Reshaping a nanobody against a Tol-Pal thioesterase

Let's begin with an aspartate. It sits on a helix of our target, the Tol-Pal system-associated acyl-CoA thioesterase from Pseudomonadota, and offers a negative charge in the middle of a fairly greasy site. Our binder is a nanobody of 116 residues. All the structures here are computed, and every verdict on binding comes from a prediction rather than a measurement.

Here is the target: MKGESIFRVYYEDTDAGGIVYHANYLRFMERGRAEWLRSLGLDQNILKTDYSILFVVVKSEIYYKSPARLDDQIKVFTEVKQLKRASVIFAQRIENSLVELCMANNVVACVDSKSLVPKRIPDQLLGIFTNGD

And here is the starting nanobody: EVQLVESGGGLVQAGGSLGLSCSASGLIFSRRSMGWYRQAPGKQREFVARILVNGIPLYADTVKGRFTISRDNAKNTVYLQMNSLKPEDTAVYYCSSYELDGDPYWGQGTLVTVSS

Folding the sequences together gives this model.
């Protein structure tokens, strides 16, 4: 699985110095995963209603390389690093037009939508993580 | 305006087969996942099958192995082939389209009756 999403950095994304506040890279990465899911015609609501599951982040390991600035156009790249029984490890990175800005491994767990207890990813959904589309 | 029109419903004996279709207009069909849901009398509408934009099918556990969803983007049509039908499959079957910015669109439904 691979995905690409494009965002513009706005004032709300930056601190007083005009660079993206470090925690907001995780927000851009979440948007990247969500937009990839939407491109298939799915979202968390459909997964909740049709399969009684949610995907929730349980760990993020992020490395900051260069700052993004106000008005930058940034690209979020998303790919599956590892598919497990009840979780997915996403390798994500963010670039502007010039350089890589950050990279992360984001661990996302499949949980029951009501109890939030870990749950096996339904077999039918595994294909969405292994296809590169 | 968006229109979803189901067809192919009818009366069929248990163990039999029936093919449903849903024609879509007023939307960019190839950019939508399409779903089939059903509602038996006195029950809530339930998920049956969905076909994603990339063609991956998803099924409810109760129909897996018996039903097949497919799509023809050139004809703006989604299909549900129902095999090994059981009386508990009796319901009104609804076609539905995924929408990013609102509630899904729904067809008017087609009745499937499975007699024992």
């Amino acid at each position: 699985m691979k995905g690409e999403s494009i965002f513009r950095v706005y004032y709300e994304d930056t601190d007083a110095g005009g660079i993206v506040y470090h925690a907001n890279y995780l927000r851009f990465m979440e948007r990247g995963r969500a937009e990839w899911l939407r491109s298939l015609g799915l979202d968390q609501n459909i997964l909740k209603t049709d399969y009684s599951i949610l995907f929730v982040v349980v760990k993020s390991e992020i490395y900051y390389k260069s700052p993004a600035r106000l008005d930058d156009q940034i690209k979020v790249f998303t790919e599956v690093k590892q598919l497990k029984r009840a979780s997915v490890i996403f390798a994500q990175r963010i670039e502007n037009s010039l350089v890589e800005l950050c990279m992360a491994n984001n661990v996302v767990a499949c949980v029951d939508s009501k109890s939030l207890v870990p749950k096996r990813i339904p077999d039918q959904l595994l294909g969405i993580f292994t296809n590169g589309d | 305006e968006v229109q979803l029109v189901e067809s192919g419903g009818g009366l069929v004996q248990a163990g039999g087969s029936l093919g449903l279709s849903c024609s879509a207009s007023g939307l960019i069909f190839s950019r939508r996942s399409m779903g089939w849901y059903r509602q038996a009398p006195g029950k809530q509408r339930e998920f049956v099958a969905r076909i994603l934009v990339n063609g991956i099918p998803l099924y409810a556990d109760t129909v897996k192995g018996r039903f097949t969803i497919s799509r023809d983007n050139a004809k703006n049509t989604v299909y549900l082939q129902m095999n090994s039908l059981k009386p508990e499959d009796t319901a009104v079957y609804y076609c539905s389209s995924y929408e990013l910015d609102g509630d899904p669109y729904w067809g008017q439904g087609t009745l499937v009756t499975v007699s024992s």

Numbering runs sequentially along each chain, with no antibody scheme. Our aspartate is the target's Asp50, and the nanobody meets it with a salt bridge from Arg50 and a hydrogen bond from Tyr37. CDR2 lies across the target's Leu40, Leu42, Tyr51 and Ile128, while CDR3 reaches Arg38, Ile46 and the loop from Gly41 to Asp43. A script chooses the mutations, always in the nanobody, and each variant is built on the current lead and compared with it.

1. We start with S33E/L100V, and the modelled interface deteriorates sharply. In the starting design, Ser33 of CDR1 hydrogen-bonds to the backbone of the target's Gly41, and Leu100 of CDR3 rests against the target's Arg38. The variant cannot be placed reliably at all. Glutamate brings charge toward an acidic site and valine has less reach than leucine, but we cannot tell which matters.

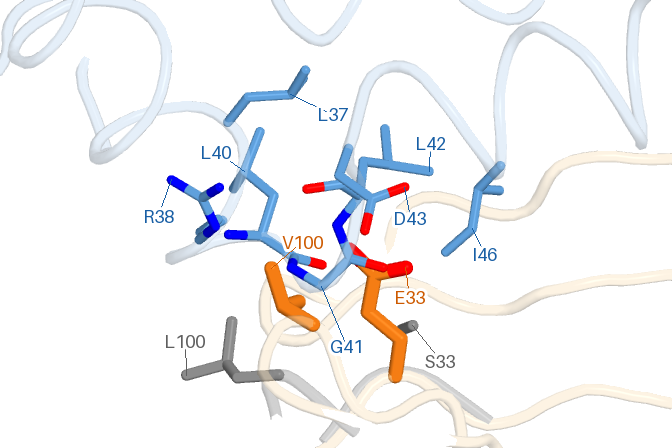
S33E/L100V laid onto the earlier pose near the target's Arg38, Gly41 and Asp43, with old side chains gray, new ones orange and target residues blue. Throughout, dashed lines are the polar contacts of just the one model drawn; the text goes by what most predictions agree on, which may be fewer bonds.

2. Next comes N54K in CDR2, which is predicted to stabilize the complex and becomes the current lead. Asn54 leans on the target's Leu40, whereas the lysine only grazes Ser39, and the whole nanobody shifts. Its Ser33 lets go of the target's Gly41, and its Val53 loses a backbone hydrogen bond to Leu40. In exchange, Leu100 settles against the target's Gly41, Leu42 and Asp43. The gain probably comes from this new seating, since the lysine itself touches so little.

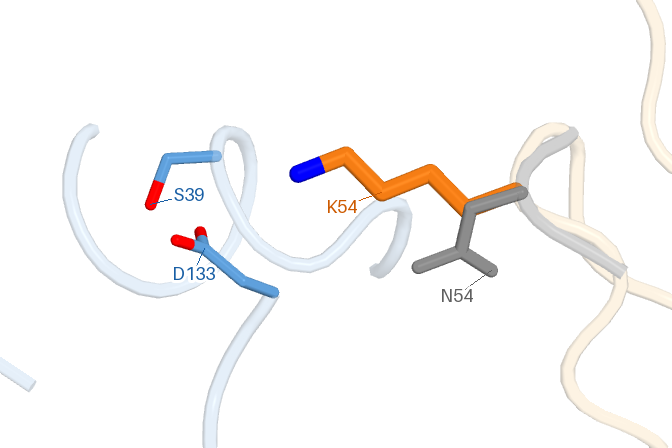
N54K near the target's Ser39 and Asp133, with the old binder laid onto the new pose.

3. With S33Q, the modelled interface is essentially unchanged, and we keep the current lead. Ser33 by now only brushes the target's Ile46, while the longer glutamine reaches the backbone of Gly41 and hydrogen-bonds to it. Perhaps that bond only just repays the cost of shedding water and fixing a flexible side chain.

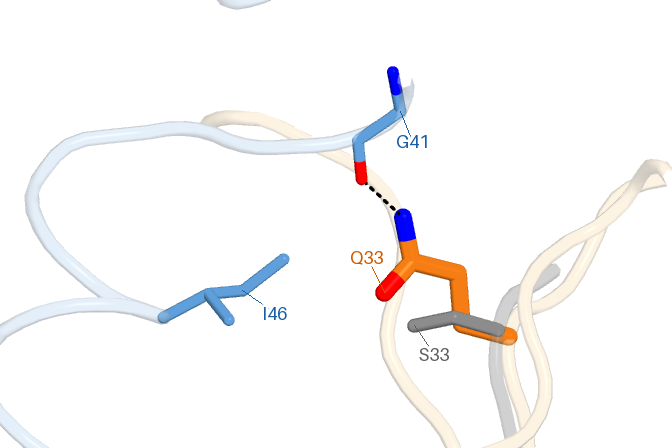
S33Q beside the target's Gly41 and Ile46.

4. The pair L52I/Y59F, both in CDR2, is expected to hurt badly. Leu52 makes a hydrophobic contact with the target's Leu42, and Tyr59 uses its backbone to hydrogen-bond to the target's Gln124. The variant has no dependable binding pose. Isoleucine branches closer to the backbone and may fit poorly, while phenylalanine removes only a hydroxyl, but this variant cannot separate the two.

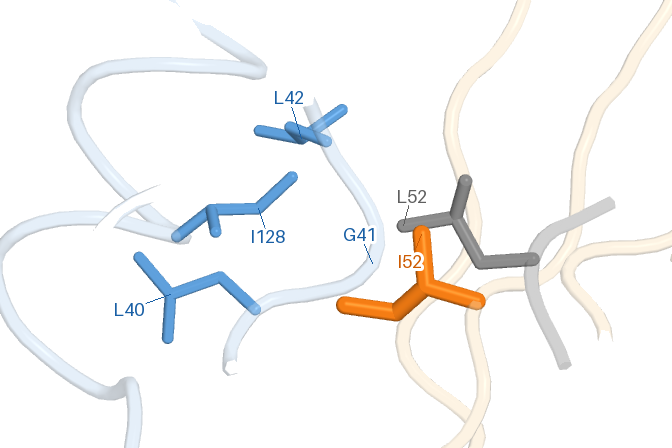
L52I among the target's Leu40, Gly41, Leu42 and Ile128.

5. L58F is predicted to destabilize the complex severely. Leu58 of CDR2 nestles against the target's Tyr51 and Gln124, and with phenylalanine there, no convincing arrangement emerges. Both side chains are hydrophobic, so the likely problem is shape: a broad, rigid ring may not fit where leucine does.

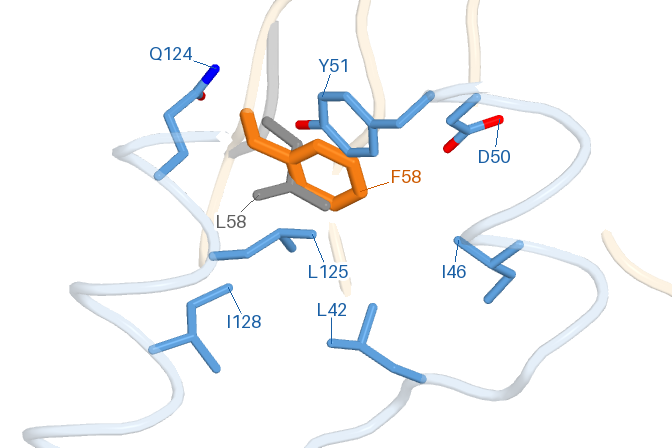
L58F laid onto the earlier pose, near the target's Tyr51, Gln124 and Leu125.

6. Now take L52W on its own: the modelled interface deteriorates steeply. The contact between the nanobody's Leu52 and the target's Leu42 gives way to a complex too uncertain to describe. I would infer that this hydrophobic spot is particular about shape, and that an indole asks for more room than it has.

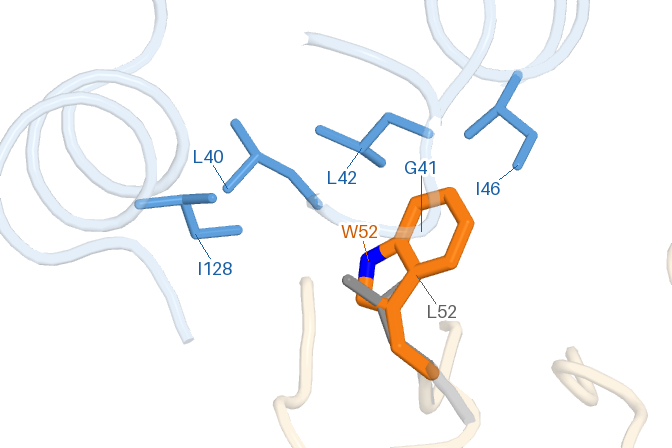
L52W near the target's Leu40, Leu42, Ile46 and Ile128.

7. Moving to CDR3, Y98R is expected to hurt a great deal. Tyr98 hydrogen-bonds to the target's Asp43 and Asn45, and lies against Asp43 and Ile46. Arginine makes only glancing contact with Asn45, Ile46 and Thr49, and the nanobody's Leu100 also loses touch with the target's Gly41. You might expect arginine to pair with Asp43, but no salt bridge appears. The site seems to favor a ring that holds a polar tip in just the right place.

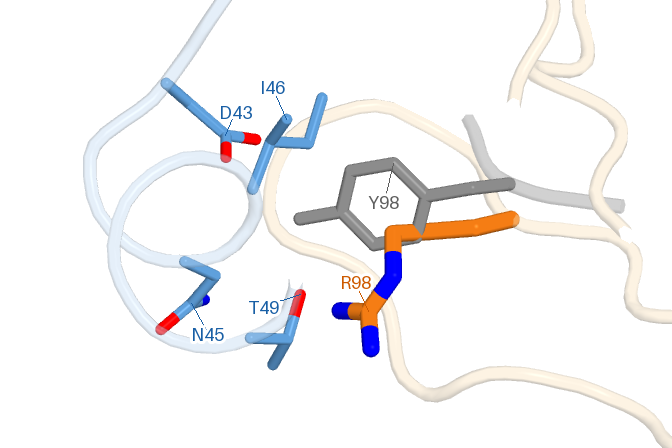
Y98R with the target's Asp43, Asn45, Ile46 and Thr49.

8. At the same position, Y98N is predicted to destabilize the complex heavily. Where tyrosine engages the target's Asp43, Asn45 and Ile46, asparagine leaves us without a trustworthy pose. It can form hydrogen bonds, but is probably too short to reach those partners, and it has no ring to cover the isoleucine.

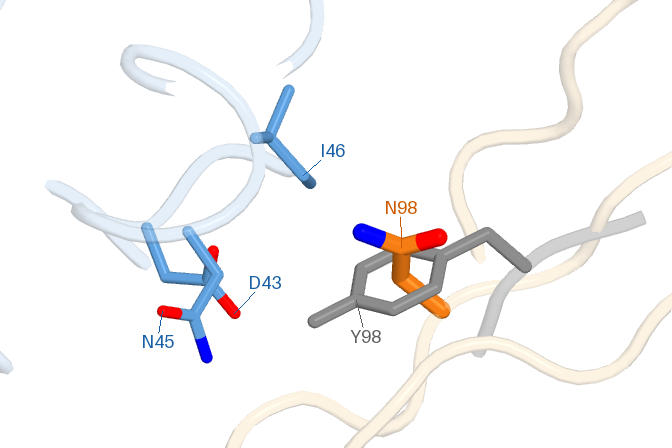
Y98N near the target's Asp43, Asn45 and Ile46.

9. With R32Y in CDR1, the modelled interface improves, and this variant takes over as the current lead, keeping Lys54. Neither the arginine nor the tyrosine makes a consistent contact with the target, so the contacts do not explain the gain. An indirect effect on the loop's shape is possible, but that is a guess.

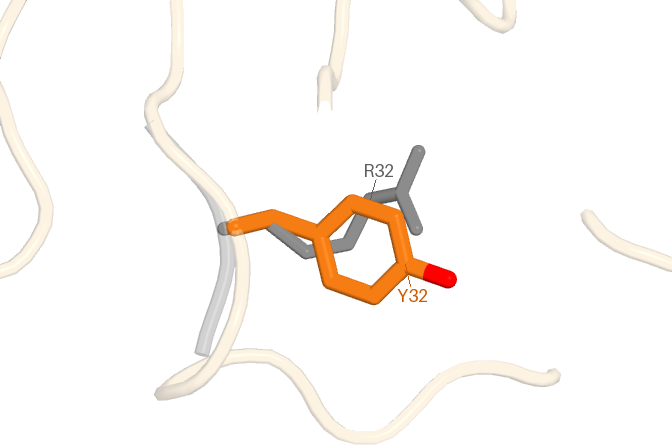
R32Y, with no target residue close enough to be drawn.

10. For S33N/L52F, the prediction is a strongly destabilized complex. Beforehand, Ser33 just skims the target's Ile46 and Leu52 sits against its Leu42; afterwards, the nanobody finds no settled position. I suspect the phenylalanine, since position 33 tolerates glutamine and position 52 rejects tryptophan, though neither mutation is tested alone.

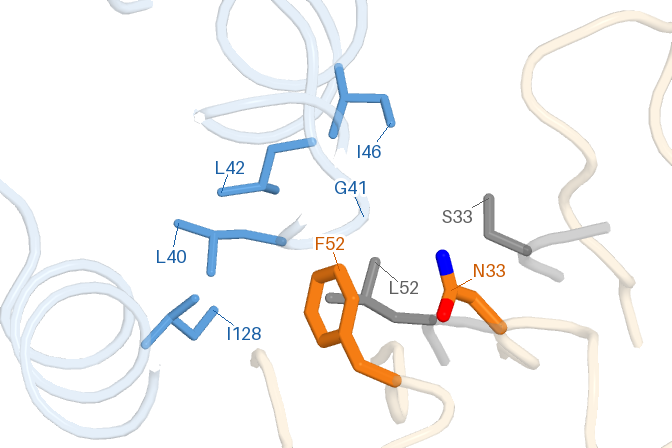
S33N/L52F near the target's Gly41, Leu42, Ile46 and Ile128.

11. R50Q, in CDR2, is expected to hurt severely. The nanobody's Arg50 does double duty, lying along the target's Ile46 and forming the salt bridge to our opening aspartate, Asp50. Glutamine is shorter and neutral, and with it the pose becomes unreliable. Polarity alone appears to be no substitute for charge and reach.

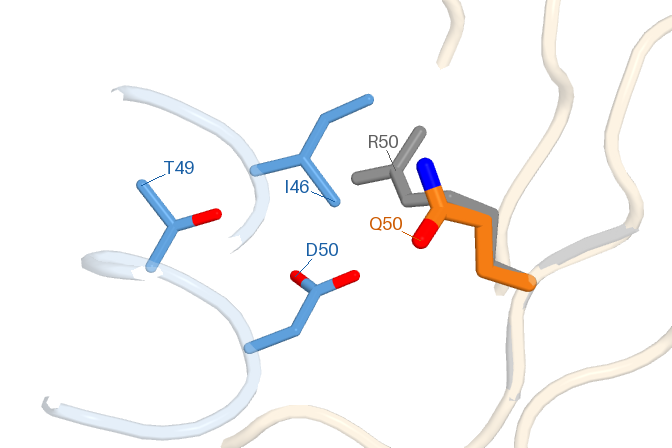
R50Q laid onto the earlier pose, beside the target's Ile46, Thr49 and Asp50.

12. When we make D101L in CDR3, the modelled interface deteriorates drastically. Asp101 is in a mixed position, forming a salt bridge to the target's Arg38 while sitting near the like charge of Asp43. Leucine removes both attraction and repulsion, and no credible pose remains. A bulky, greasy side chain plausibly suits this charged corner poorly.

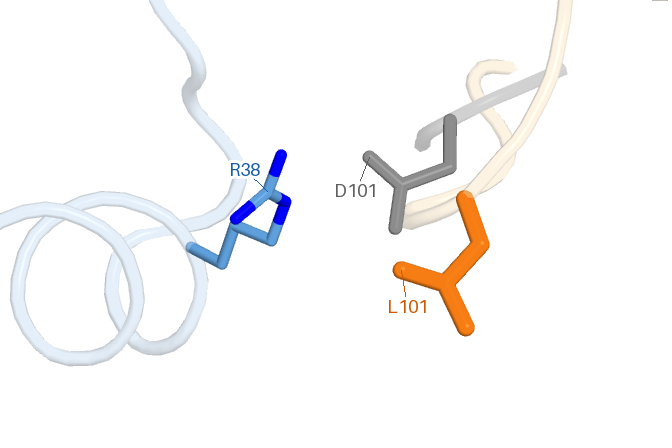
D101L next to the target's Arg38.

13. Y59F/D101G is predicted to stabilize the complex, and both mutations join Tyr32 and Lys54 in the current lead. Phe59 keeps the backbone hydrogen bond to the target's Gln124, which needs no hydroxyl. Gly101 gives up the salt bridge to the target's Arg38, but escapes the repulsion from Asp43 and hydrogen-bonds to that residue through its backbone. That exchange is an appealing explanation, although the credit belongs to the pair. The result also points to isoleucine as the likelier trouble in variant 4.

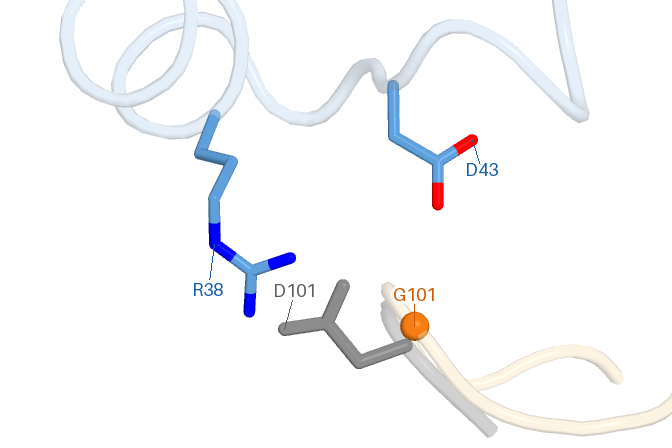
D101G with the target's Arg38 and Asp43.

14. G101A adds just a methyl group and is expected to hurt, so glycine stays. Alanine retains the backbone hydrogen bond to the target's Asp43, so the contacts do not account for the loss. The loop may need glycine's conformational freedom or its small size, either of which would also fit the leucine result.

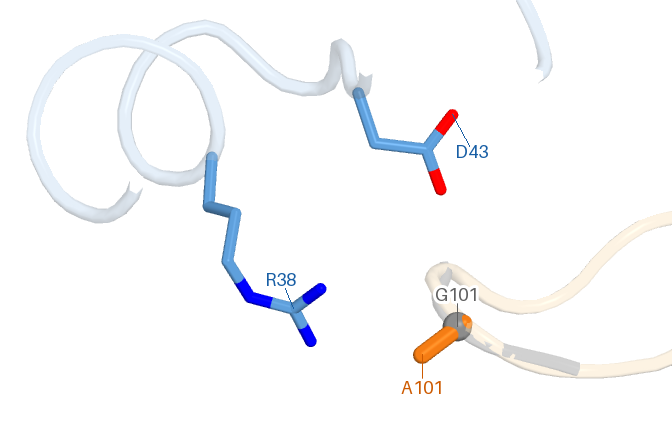
G101A near the target's Arg38 and Asp43.

15. With Y98W, the modelled interface deteriorates by a wide margin. Tryptophan still lies against the target's Asn45 and Ile46, and both it and the nanobody's Tyr37 pick up contact with Thr49. But the hydrogen bonds to Asp43 and Asn45 disappear, along with the packing against Asp43. Extra surface apparently cannot replace tyrosine's well-placed hydroxyl.

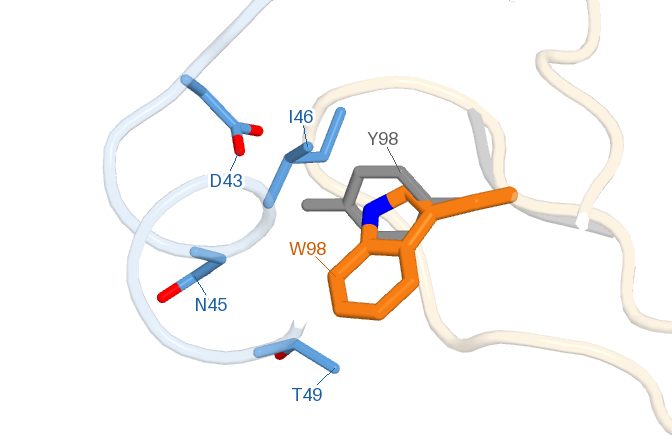
Y98W with the target's Asp43, Asn45, Ile46 and Thr49.

16. R50V is predicted to destabilize the complex greatly. In place of an arginine spanning the target's Ile46 and Asp50, we have a short hydrophobic side chain and no well-defined pose. Valine cannot form the salt bridge and, like glutamine, probably leaves the aspartate without the counter-charge it needs.

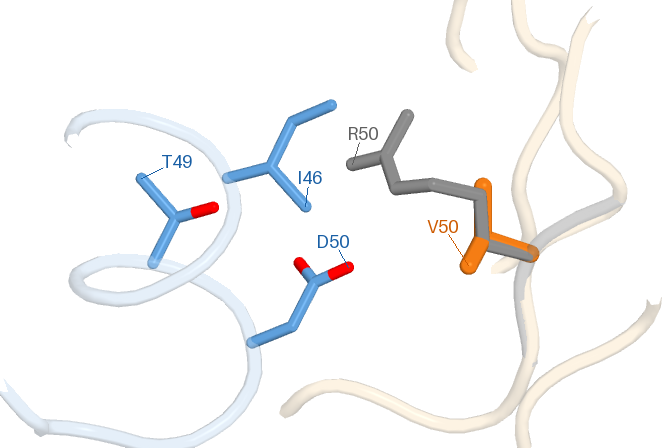
R50V laid onto the earlier pose, near the target's Ile46, Thr49 and Asp50.

The best design overall is variant 13, carrying R32Y/N54K/Y59F/D101G. Its interface is modelled with confidence, and it is predicted to bind far better than the starting nanobody.

Here is its sequence: EVQLVESGGGLVQAGGSLGLSCSASGLIFSRYSMGWYRQAPGKQREFVARILVKGIPLFADTVKGRFTISRDNAKNTVYLQMNSLKPEDTAVYYCSSYELGGDPYWGQGTLVTVSS

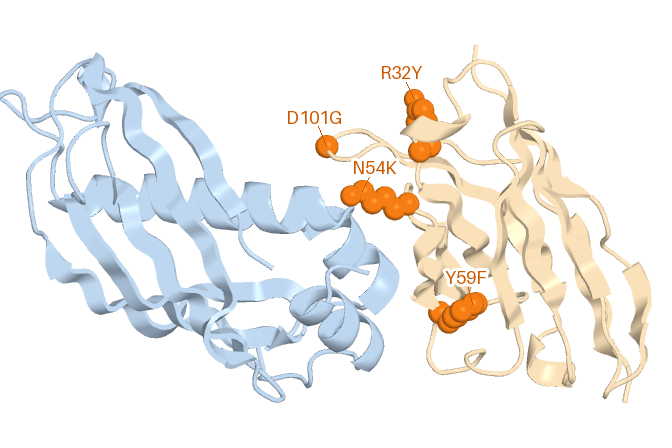
The whole final complex, with the target pale blue, the binder pale orange and the side chains that differ from the start shown as orange spheres.

So what does this target want? The predictions favor a long, positive side chain at nanobody position 50, crossing the target's Ile46 to reach Asp50, which the framework's Tyr37 also hydrogen-bonds. They favor tyrosine at 98, with its ring against the target's Ile46 and hydrogen bonds to Asp43 and Asn45. They favor leucines at 52 and 58, facing the target's Leu42 and Tyr51.

Around that core, the preferred design lays Leu100 along the target's Arg38 and the neighboring loop, and uses the backbones of Gly101 and Phe59 to reach the target's Asp43 and Gln124. Lys54 and Tyr32 are favored too, seemingly for indirect reasons, and position 33 accepts serine or glutamine.

On these predictions, avoid large rings in place of the CDR2 leucines, losing the charge at 50, replacing Tyr98, and adding hydrophobic bulk at 101. Here a close match of shape and polarity appears to count for more than a bigger side chain.